The target was the HTH-type transcriptional regulator ImmR from Bacillus.

Target sequence: MTILGQRIKLSRKKRGLTQDALALKIKEKMDTETKVTKTTISNYETGYSSPSNETLVIISDVLDVSVDYLLGRSDDPELNAVQFTELRKEFNELIDMLEKMPKEKQDMLLDMMKAAVGHNKK

Starting minibinder sequence: MVKVLFLFYDEKDNEYLADLKTPEGEIVFIEIKYKETEKGEIALKLPVQFTKKKKGGDYTYRTVENSMILDSDEEAQKVAKLLILLIVEELNN

Predicted starting complex, target first:
């Protein structure tokens, strides 16, 4: 997976688009015979293939983000953490749930967190 | 402090997506996806850590292939939320 693929996926989901819908919107703007399908989008998002420069510009227009953002040259500060703020309001409830879990589940959850952040071998 | 650049829950796909920036400038992409298997397991999807560089990307990828048996969709949603909070706290340490 690449930064480009991840940011295409994030931006697509922010717009509420399926891979099929994104493919259709890209095809419409290309006004060509080029085939853009759900599989094409999936390959971009997983990093199996990369869009051409022309296609990348169209993707940026459809998703209303800069090419620099998609390529990881800039961050998009317009995204704010409204959902994270709501998540933080649930903090005490979630901590209570963690404390009441069987120890086996607690250990598995902590192992998943540590693997995700990469502290496993230090 | 870790900066949350993006957080989204995709109810259609039972998926949490987050894009975080560490104080060191690293980009951490989190994807937690779950669905019911025949055994009631949750398949944890890939939190991924990226490091941007000015001359092109060096990327660090991590995959987590763990499953956790949960009792309900409601519990799975809460576990996903809790995992995101724990990751944010750990990255802040």
């Amino acid at each position: 997976m690449t930064i480009l693929g991840q940011r295409i996926k994030l931006s697509r989901k922010k717009r509420g688009l399926t891979q099929d819908a994104l493919a259709l919107k890209i095809k419409e703007k290309m006004d060509t015979e080029t085939k853009v399908t759900k599989t094409t989008i999936s390959n971009y998002e997983t990093g199996y293939s990369s869009p051409s420069n022309e296609t990348l510009v169209i993707i940026s227009d459809v998703l209303d983000v800069s090419v620099d953002y998609l390529l990881g040259r800039s961050d998009d500060p317009e995204l704010n953490a409204v959902q994270f703020t709501e998540l933080r309001k649930e903090f005490n409830e979630l901590i209570d749930m963690l404390e009441k879990m069987p120890k086996e589940k607690q250990d598995m959850l902590l192992d998943m967190m540590k693997a995700a952040v990469g502290h496993n071998k230090k | 402090m870790v900066k949350v650049l993006f957080l989204f829950y995709d109810e259609k796909d039972n998926e949490y997506l987050a894009d975080l920036k560490t104080p060191e400038g690293e980009i951490v992409f989190i994807e937690i996806k779950y669905k019911e298997t025949e055994k009631g397991e949750i398949a944890l999807k890939l939190p991924v850590q990226f490091t941007k560089k000015k001359k092109g990307g060096d990327y660090t990828y991590r995959t987590v292939e763990n499953s956790m048996i949960l009792d309900s969709d409601e519990e799975a949603q809460k576990v996903a939320k809790l995992l995101i909070l724990l990751i944010v706290e750990e990255l802040n340490n």

All structures and outcomes described here come from computational predictions of the binding interface, and none was measured.

The first trial, Phe6Tyr/Phe29Gly, left the ranking essentially unchanged, and the starting sequence remained the working design. Both positions lay in binder strands facing the target's Leu10. Tyrosine at 6 kept the phenylalanine's contacts with Leu10 and Leu79 but lost Lys14. Glycine at 29 gave up the ring's packing against the target's Met1, Gln6 and Leu10 and only grazed Gln6. New contacts nearby, including a hydrogen bond from the backbone of binder Ala18 to Gln6, may have compensated.

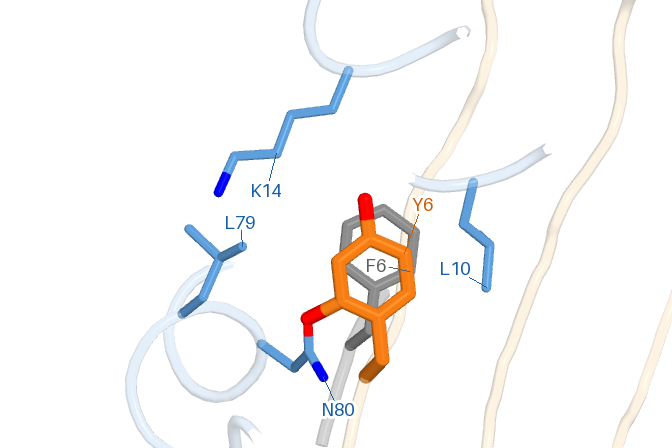
Phe6Tyr beside the target's Leu10, Lys14, Leu79 and Asn80, with the old side chain gray, the new one orange and target residues blue. The close-ups each come from a single predicted structure, whose polar contacts are dashed; the text follows the consensus of the predictions, so the two can differ.

Leu85Ile, in the binder's helix, produced no appreciable predicted gain or loss and was not kept. Leucine had rested against the target's Phe84, Leu87 and Phe91, and isoleucine reached only Leu87 and Phe91. This hydrophobic patch apparently tolerated a differently branched side chain of the same size.

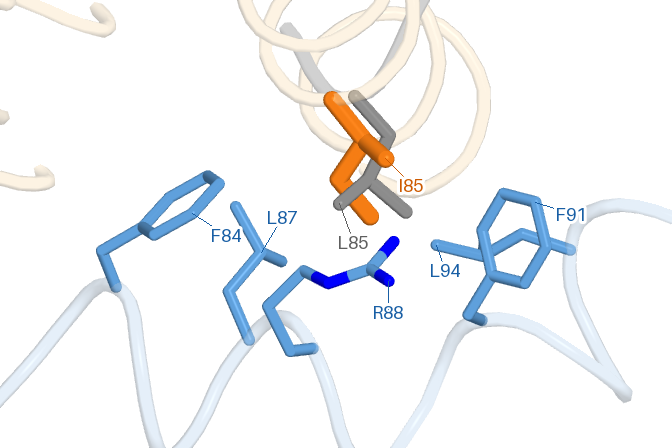
Leu85Ile with the target's Phe84, Leu87, Arg88, Phe91 and Leu94.

Leu7Ile/Ile87Pro ranked far lower, and the variant could not be placed reliably on the target. Binder Leu7, in the first strand, had met the target's Gln83, Phe84 and Leu87, while binder Ile87, in the helix, had met Met113, Ala116 and Val117. Proline lacks the amide hydrogen that a helix needs, making it the likelier cause, although neither substitution was tested alone.

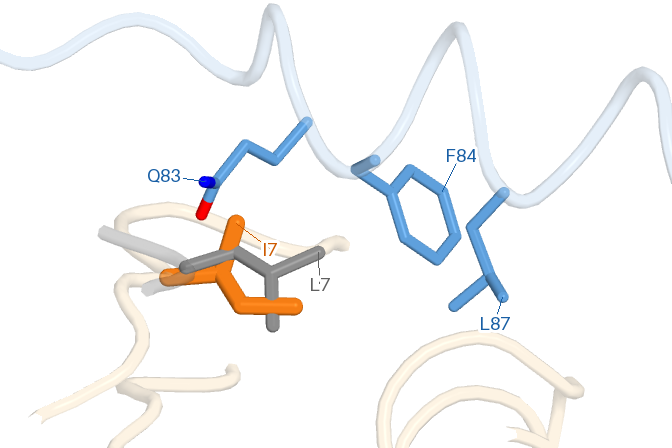
Leu7Ile near the target's Gln83, Phe84 and Leu87, with the variant laid onto the earlier design's pose.

Phe50His brought a predicted gain and became the working design. The phenylalanine, in the binder's fifth strand, had made no consistent contact with the target. Histidine hydrogen-bonded to the backbone of the target's Ala116 and lay against Val117. A flat ring bearing polar nitrogens can both cover a hydrophobic side chain and engage a peptide group, which probably explained the gain.

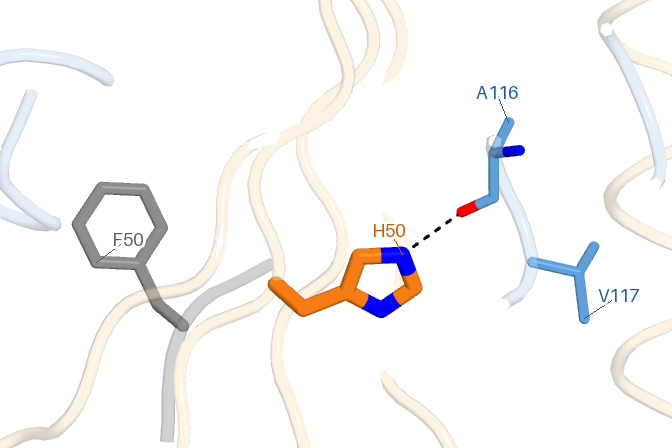
Phe50His by the target's Ala116 and Val117, with the old binder laid onto the new pose.

With Ile87Val the design ranked lower, so isoleucine stayed. It had spanned the target's Met113, Ala116 and Val117, whereas valine touched only Met113. Binder Val79 also lost contact with the target's Leu109. Valine is just one carbon smaller, but that carbon seemed to supply the reach needed along this target helix.

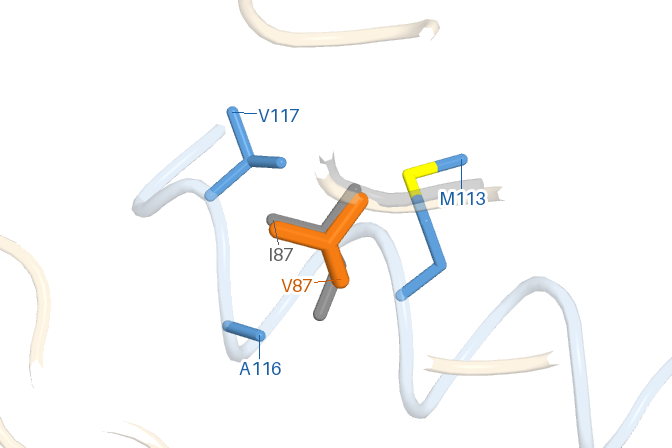
Ile87Val facing the target's Met113, Ala116 and Val117.

Leu7Tyr/Phe8Met ranked higher, and both substitutions were carried forward. Tyrosine met the same target residues as leucine had: Gln83, Phe84 and Leu87. Methionine, next along the strand, retained the contact with the target's Lys13 and added Lys14. A broad ring may have covered the first patch more fully, and a flexible chain may have fitted the lysines' hydrocarbon stems, but the contributions could not be separated.

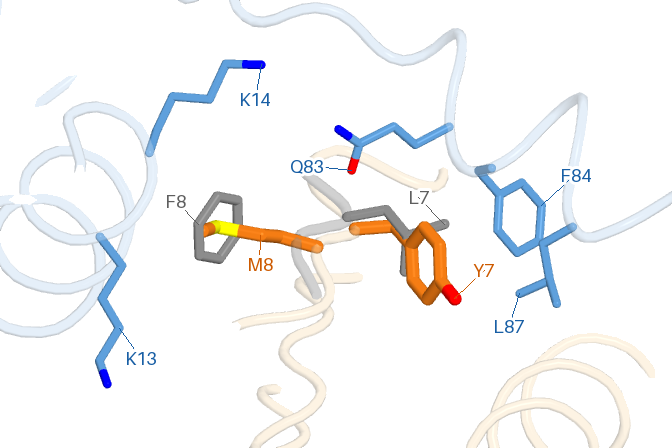
Leu7Tyr/Phe8Met among the target's Lys13, Lys14, Gln83, Phe84 and Leu87.

A predicted loss followed Val4Tyr/Glu26Gln, which was set aside. In the first strand, tyrosine found no partner beyond the target's Phe84, which valine had already touched. In the third, glutamine lost the glutamate's hydrogen bond to the target's Asn120. Binder Val48 and His50 also let go of Ala116, so the cost may have been spread beyond the substituted positions.

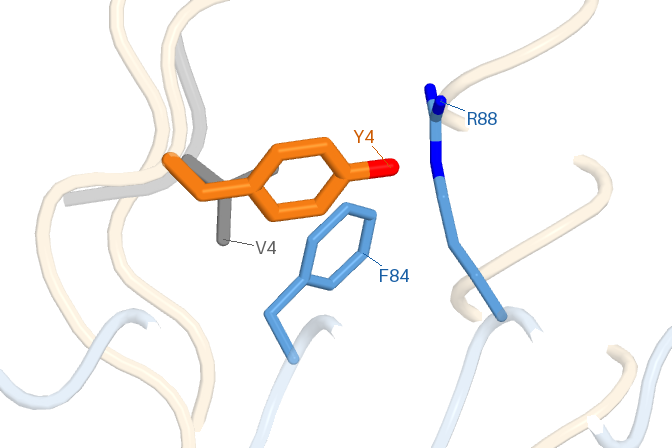
Val4Tyr next to the target's Phe84 and Arg88.

Lys81Phe/Ile87Leu, both in the binder's helix, gave a large predicted loss, with no dependable bound arrangement, and was dropped. Lys81 had lain against the target's Leu87 and Glu90 and formed a salt bridge with the glutamate, which phenylalanine cannot do. Leucine at 87 changed the branching of a side chain that had fitted Met113, Ala116 and Val117. Either change could have been responsible.

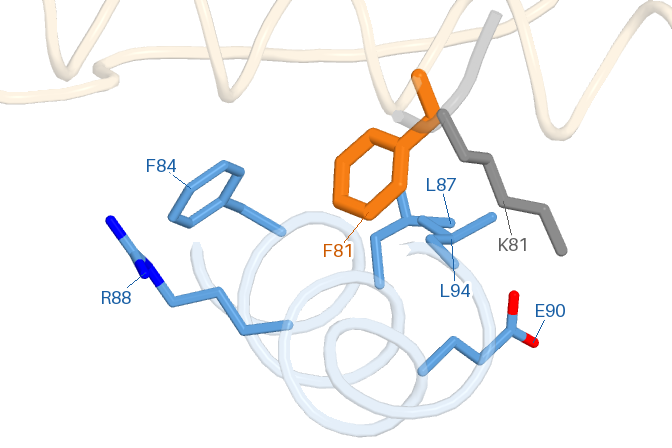
Lys81Phe with the target's Phe84, Leu87, Arg88, Glu90 and Leu94.

Thr60Gln/Val64Tyr, in the sixth strand, ranked about level with the working design and did not replace it. Glutamine, like threonine, only brushed the target's Met1. Tyrosine lost the valine's contact with the target's Ala115, which binder Val48 picked up. The hydrogen bond from His50 to Ala116 also disappeared, suggesting that it was dispensable when neighboring contacts rearranged.

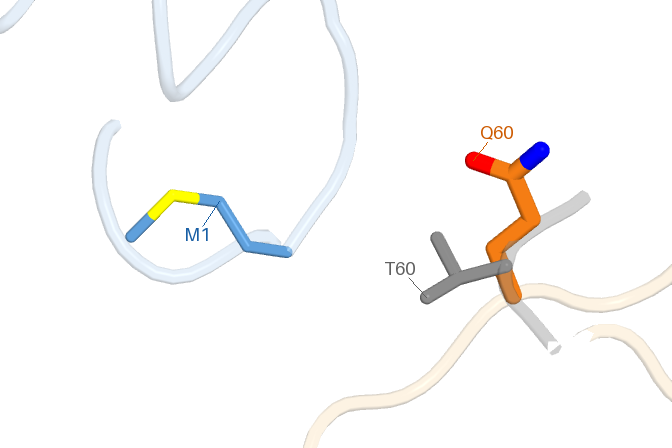
Thr60Gln near the target's Met1.

Tyr7Leu/Val48Ile ranked much lower and was not retained. The restored leucine touched the target's Gln83 and Phe84 but missed Leu87, which tyrosine had reached. Isoleucine at 48, in the fifth strand, met the target's Ala116 just as valine had. The result was consistent with a preference for tyrosine at 7. However, leucine had served in earlier designs, and these small contact changes did not fully explain so large a loss.

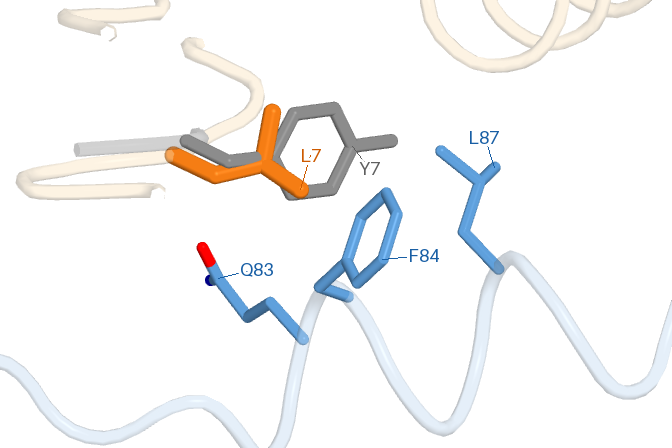
Tyr7Leu against the target's Gln83, Phe84 and Leu87.

Asp19Glu/Leu83Tyr yielded a predicted gain, and the pair entered the working design. In the second strand, glutamate kept the aspartate's contact with the target's Leu10 and added a salt bridge to Arg7, plausibly through its extra methylene. In the helix, leucine had touched the target's Leu109 and Met113, and tyrosine covered Met112 as well. Binder Tyr61 also gained a hydrogen bond to the backbone of the target's Ile3. Both larger side chains extended existing contacts, and either or both may have helped.

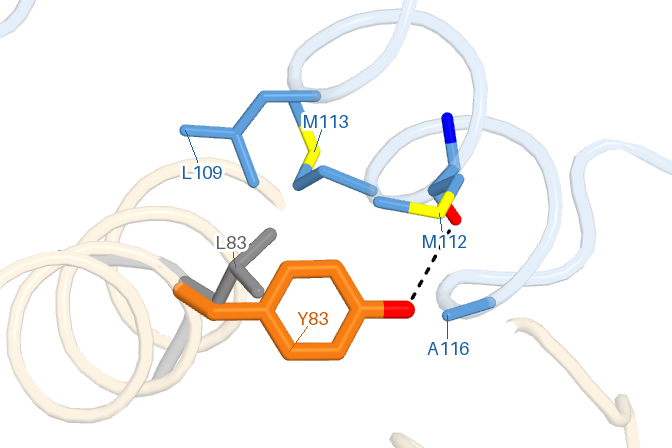
Leu83Tyr with the target's Leu109, Met112, Met113 and Ala116.

For Lys81Phe/Leu85Phe the predicted loss was large, and the working design stood. Phenylalanine at 81 touched the target's Leu87 and Leu94 but forfeited the salt bridge to Glu90. One helical turn away, phenylalanine at 85 kept the target's Arg88 and Phe91 while losing Phe84 and Leu87. Binder Tyr7 lost Phe84 too, so the rings may have crowded the patch. Lys81Phe had now appeared in two large losses, which cast suspicion on it without isolating it.

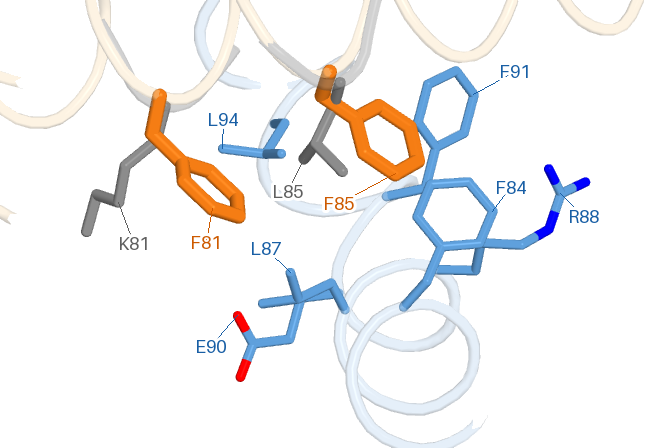
Lys81Phe/Leu85Phe amid the target's Phe84, Leu87, Arg88, Glu90, Phe91 and Leu94.

Glu15Lys/Arg62Met fell far down the ranking and was discarded. Glu15, in the second strand, had formed salt bridges with the target's Lys9 and Lys13. Lysine abolished these and placed a positive charge close to Lys9. Arg62, in the sixth strand, had only skimmed the target's Val117 and Asn120, and methionine made no lasting contact. The charge reversal was the more probable cause, since it exchanged attraction for repulsion.

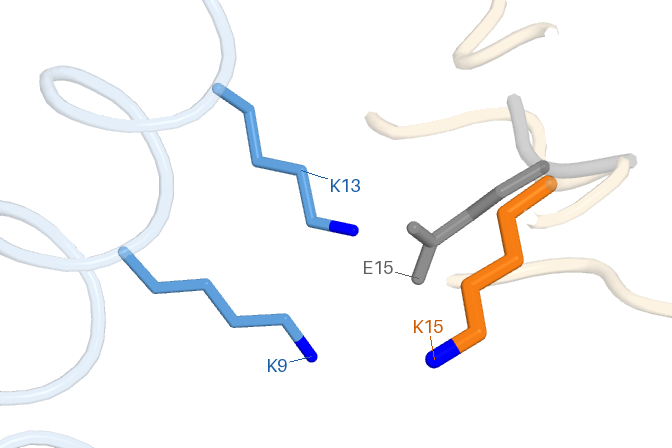
Glu15Lys beside the target's Lys9 and Lys13.

Asp71Ala/Leu91Val led to a large predicted loss and was not adopted. Alanine removed a salt bridge between a binder loop and the target's Lys105. Valine, near the end of the binder's helix, still touched the target's Val117, although it is shorter than leucine and less favorable in helices. Hydrogen bonds from binder Tyr61 and Asn66 to the target's backbone were also lost. Weaker charge pairing and poorer helix packing could both have contributed.

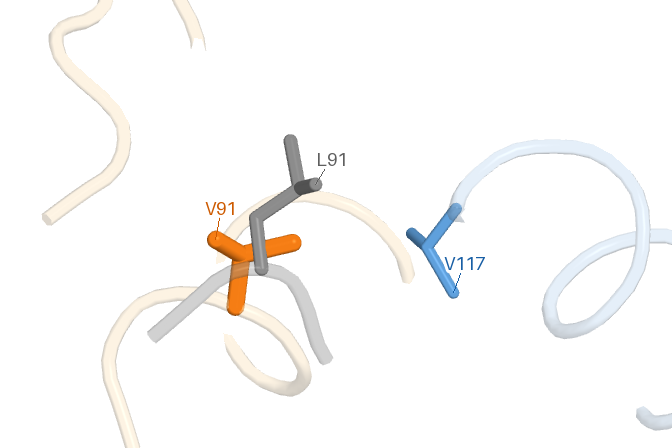
Leu91Val against the target's Val117.

Asp10Ala/Leu91Val likewise ranked far below the working design, which was kept. Asp10, in the first strand, had packed against the target's Lys13 and formed a salt bridge with it, whereas alanine scarcely reached it. Valine again retained Val117. Because both Leu91Val variants also removed a salt bridge, the losses could have reflected the shared valine, the missing aspartates, or both.

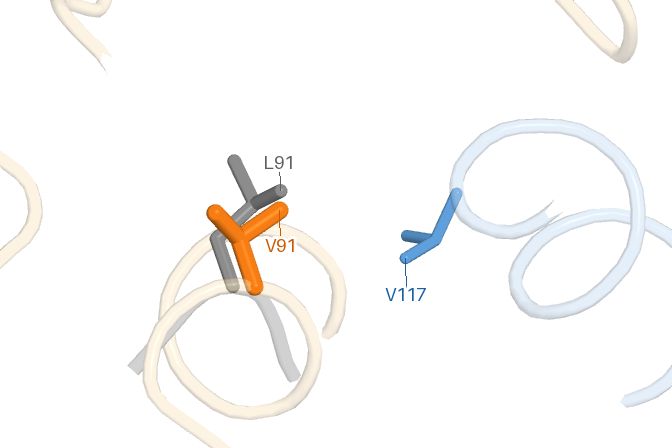
Leu91Val and the target's Val117.

Leu5Ser ranked lower and was left out. Leucine, in the first strand, had rested against the target's Asp75 while its backbone hydrogen-bonded to that of Asn80. Serine lost both interactions and made only glancing contact with Leu79 and Asn80. The bulkier side chain probably helped hold the strand against this target loop, showing how a side-chain substitution can cost a backbone bond.

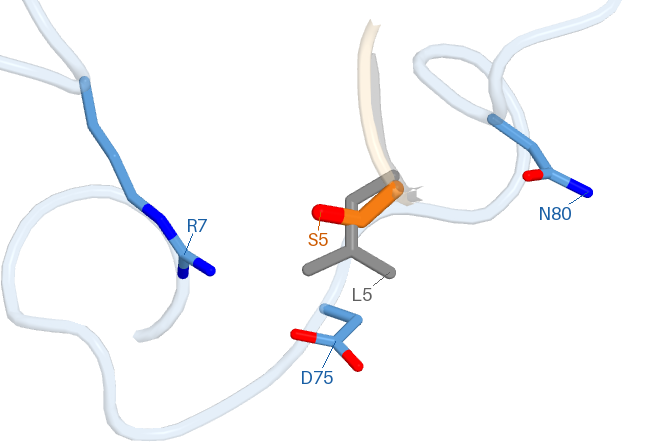
Leu5Ser near the target's Arg7, Asp75 and Asn80.

The best design overall carried Leu7Tyr/Phe8Met/Asp19Glu/Phe50His/Leu83Tyr. It ranked far higher than the start, and its interface was predicted with confidence.

Final sequence: MVKVLFYMYDEKDNEYLAELKTPEGEIVFIEIKYKETEKGEIALKLPVQHTKKKKGGDYTYRTVENSMILDSDEEAQKVAKLYILLIVEELNN

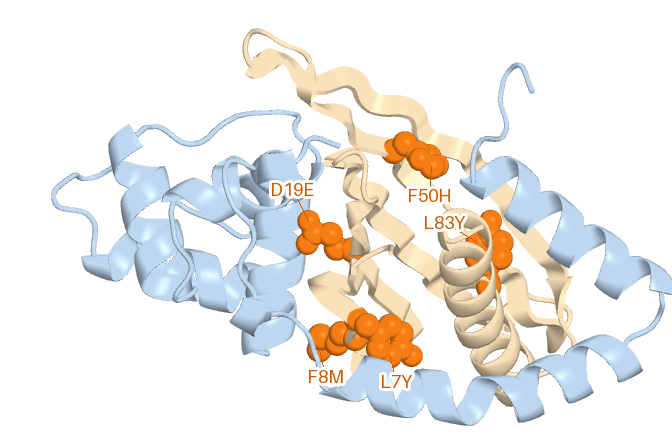
The whole final complex, with the target pale blue, the binder pale orange and side chains that differ from the start as orange spheres.

The predictions favored a binder that combined fitted hydrophobic side chains with complementary charges. Against the target's Gln83 to Phe91 stretch, they favored tyrosine at binder position 7 and leucine or isoleucine at 85. Along the target's Leu109 to Val117 stretch, they favored tyrosine at 83, isoleucine at 87, leucine at 91 and the polar ring of histidine at 50. Leucine at 5 was preferred against the target loop bearing Asp75 and Asn80, and methionine at 8 suited the stem of Lys13.

The target's Arg7, Lys9, Lys13 and Lys105 were best met by acidic side chains at binder positions 10, 15, 19 and 71, and its Glu90 by lysine at 81. Most of these preferences rested on paired substitutions, with the most direct evidence coming from positions 5, 50, 85 and 87. The predictions weighed against placing positive charge beside the target's Lys9, removing salt bridges, shortening the side chains at 5 and 87, putting proline in the helix, or introducing phenylalanines together at 81 and 85.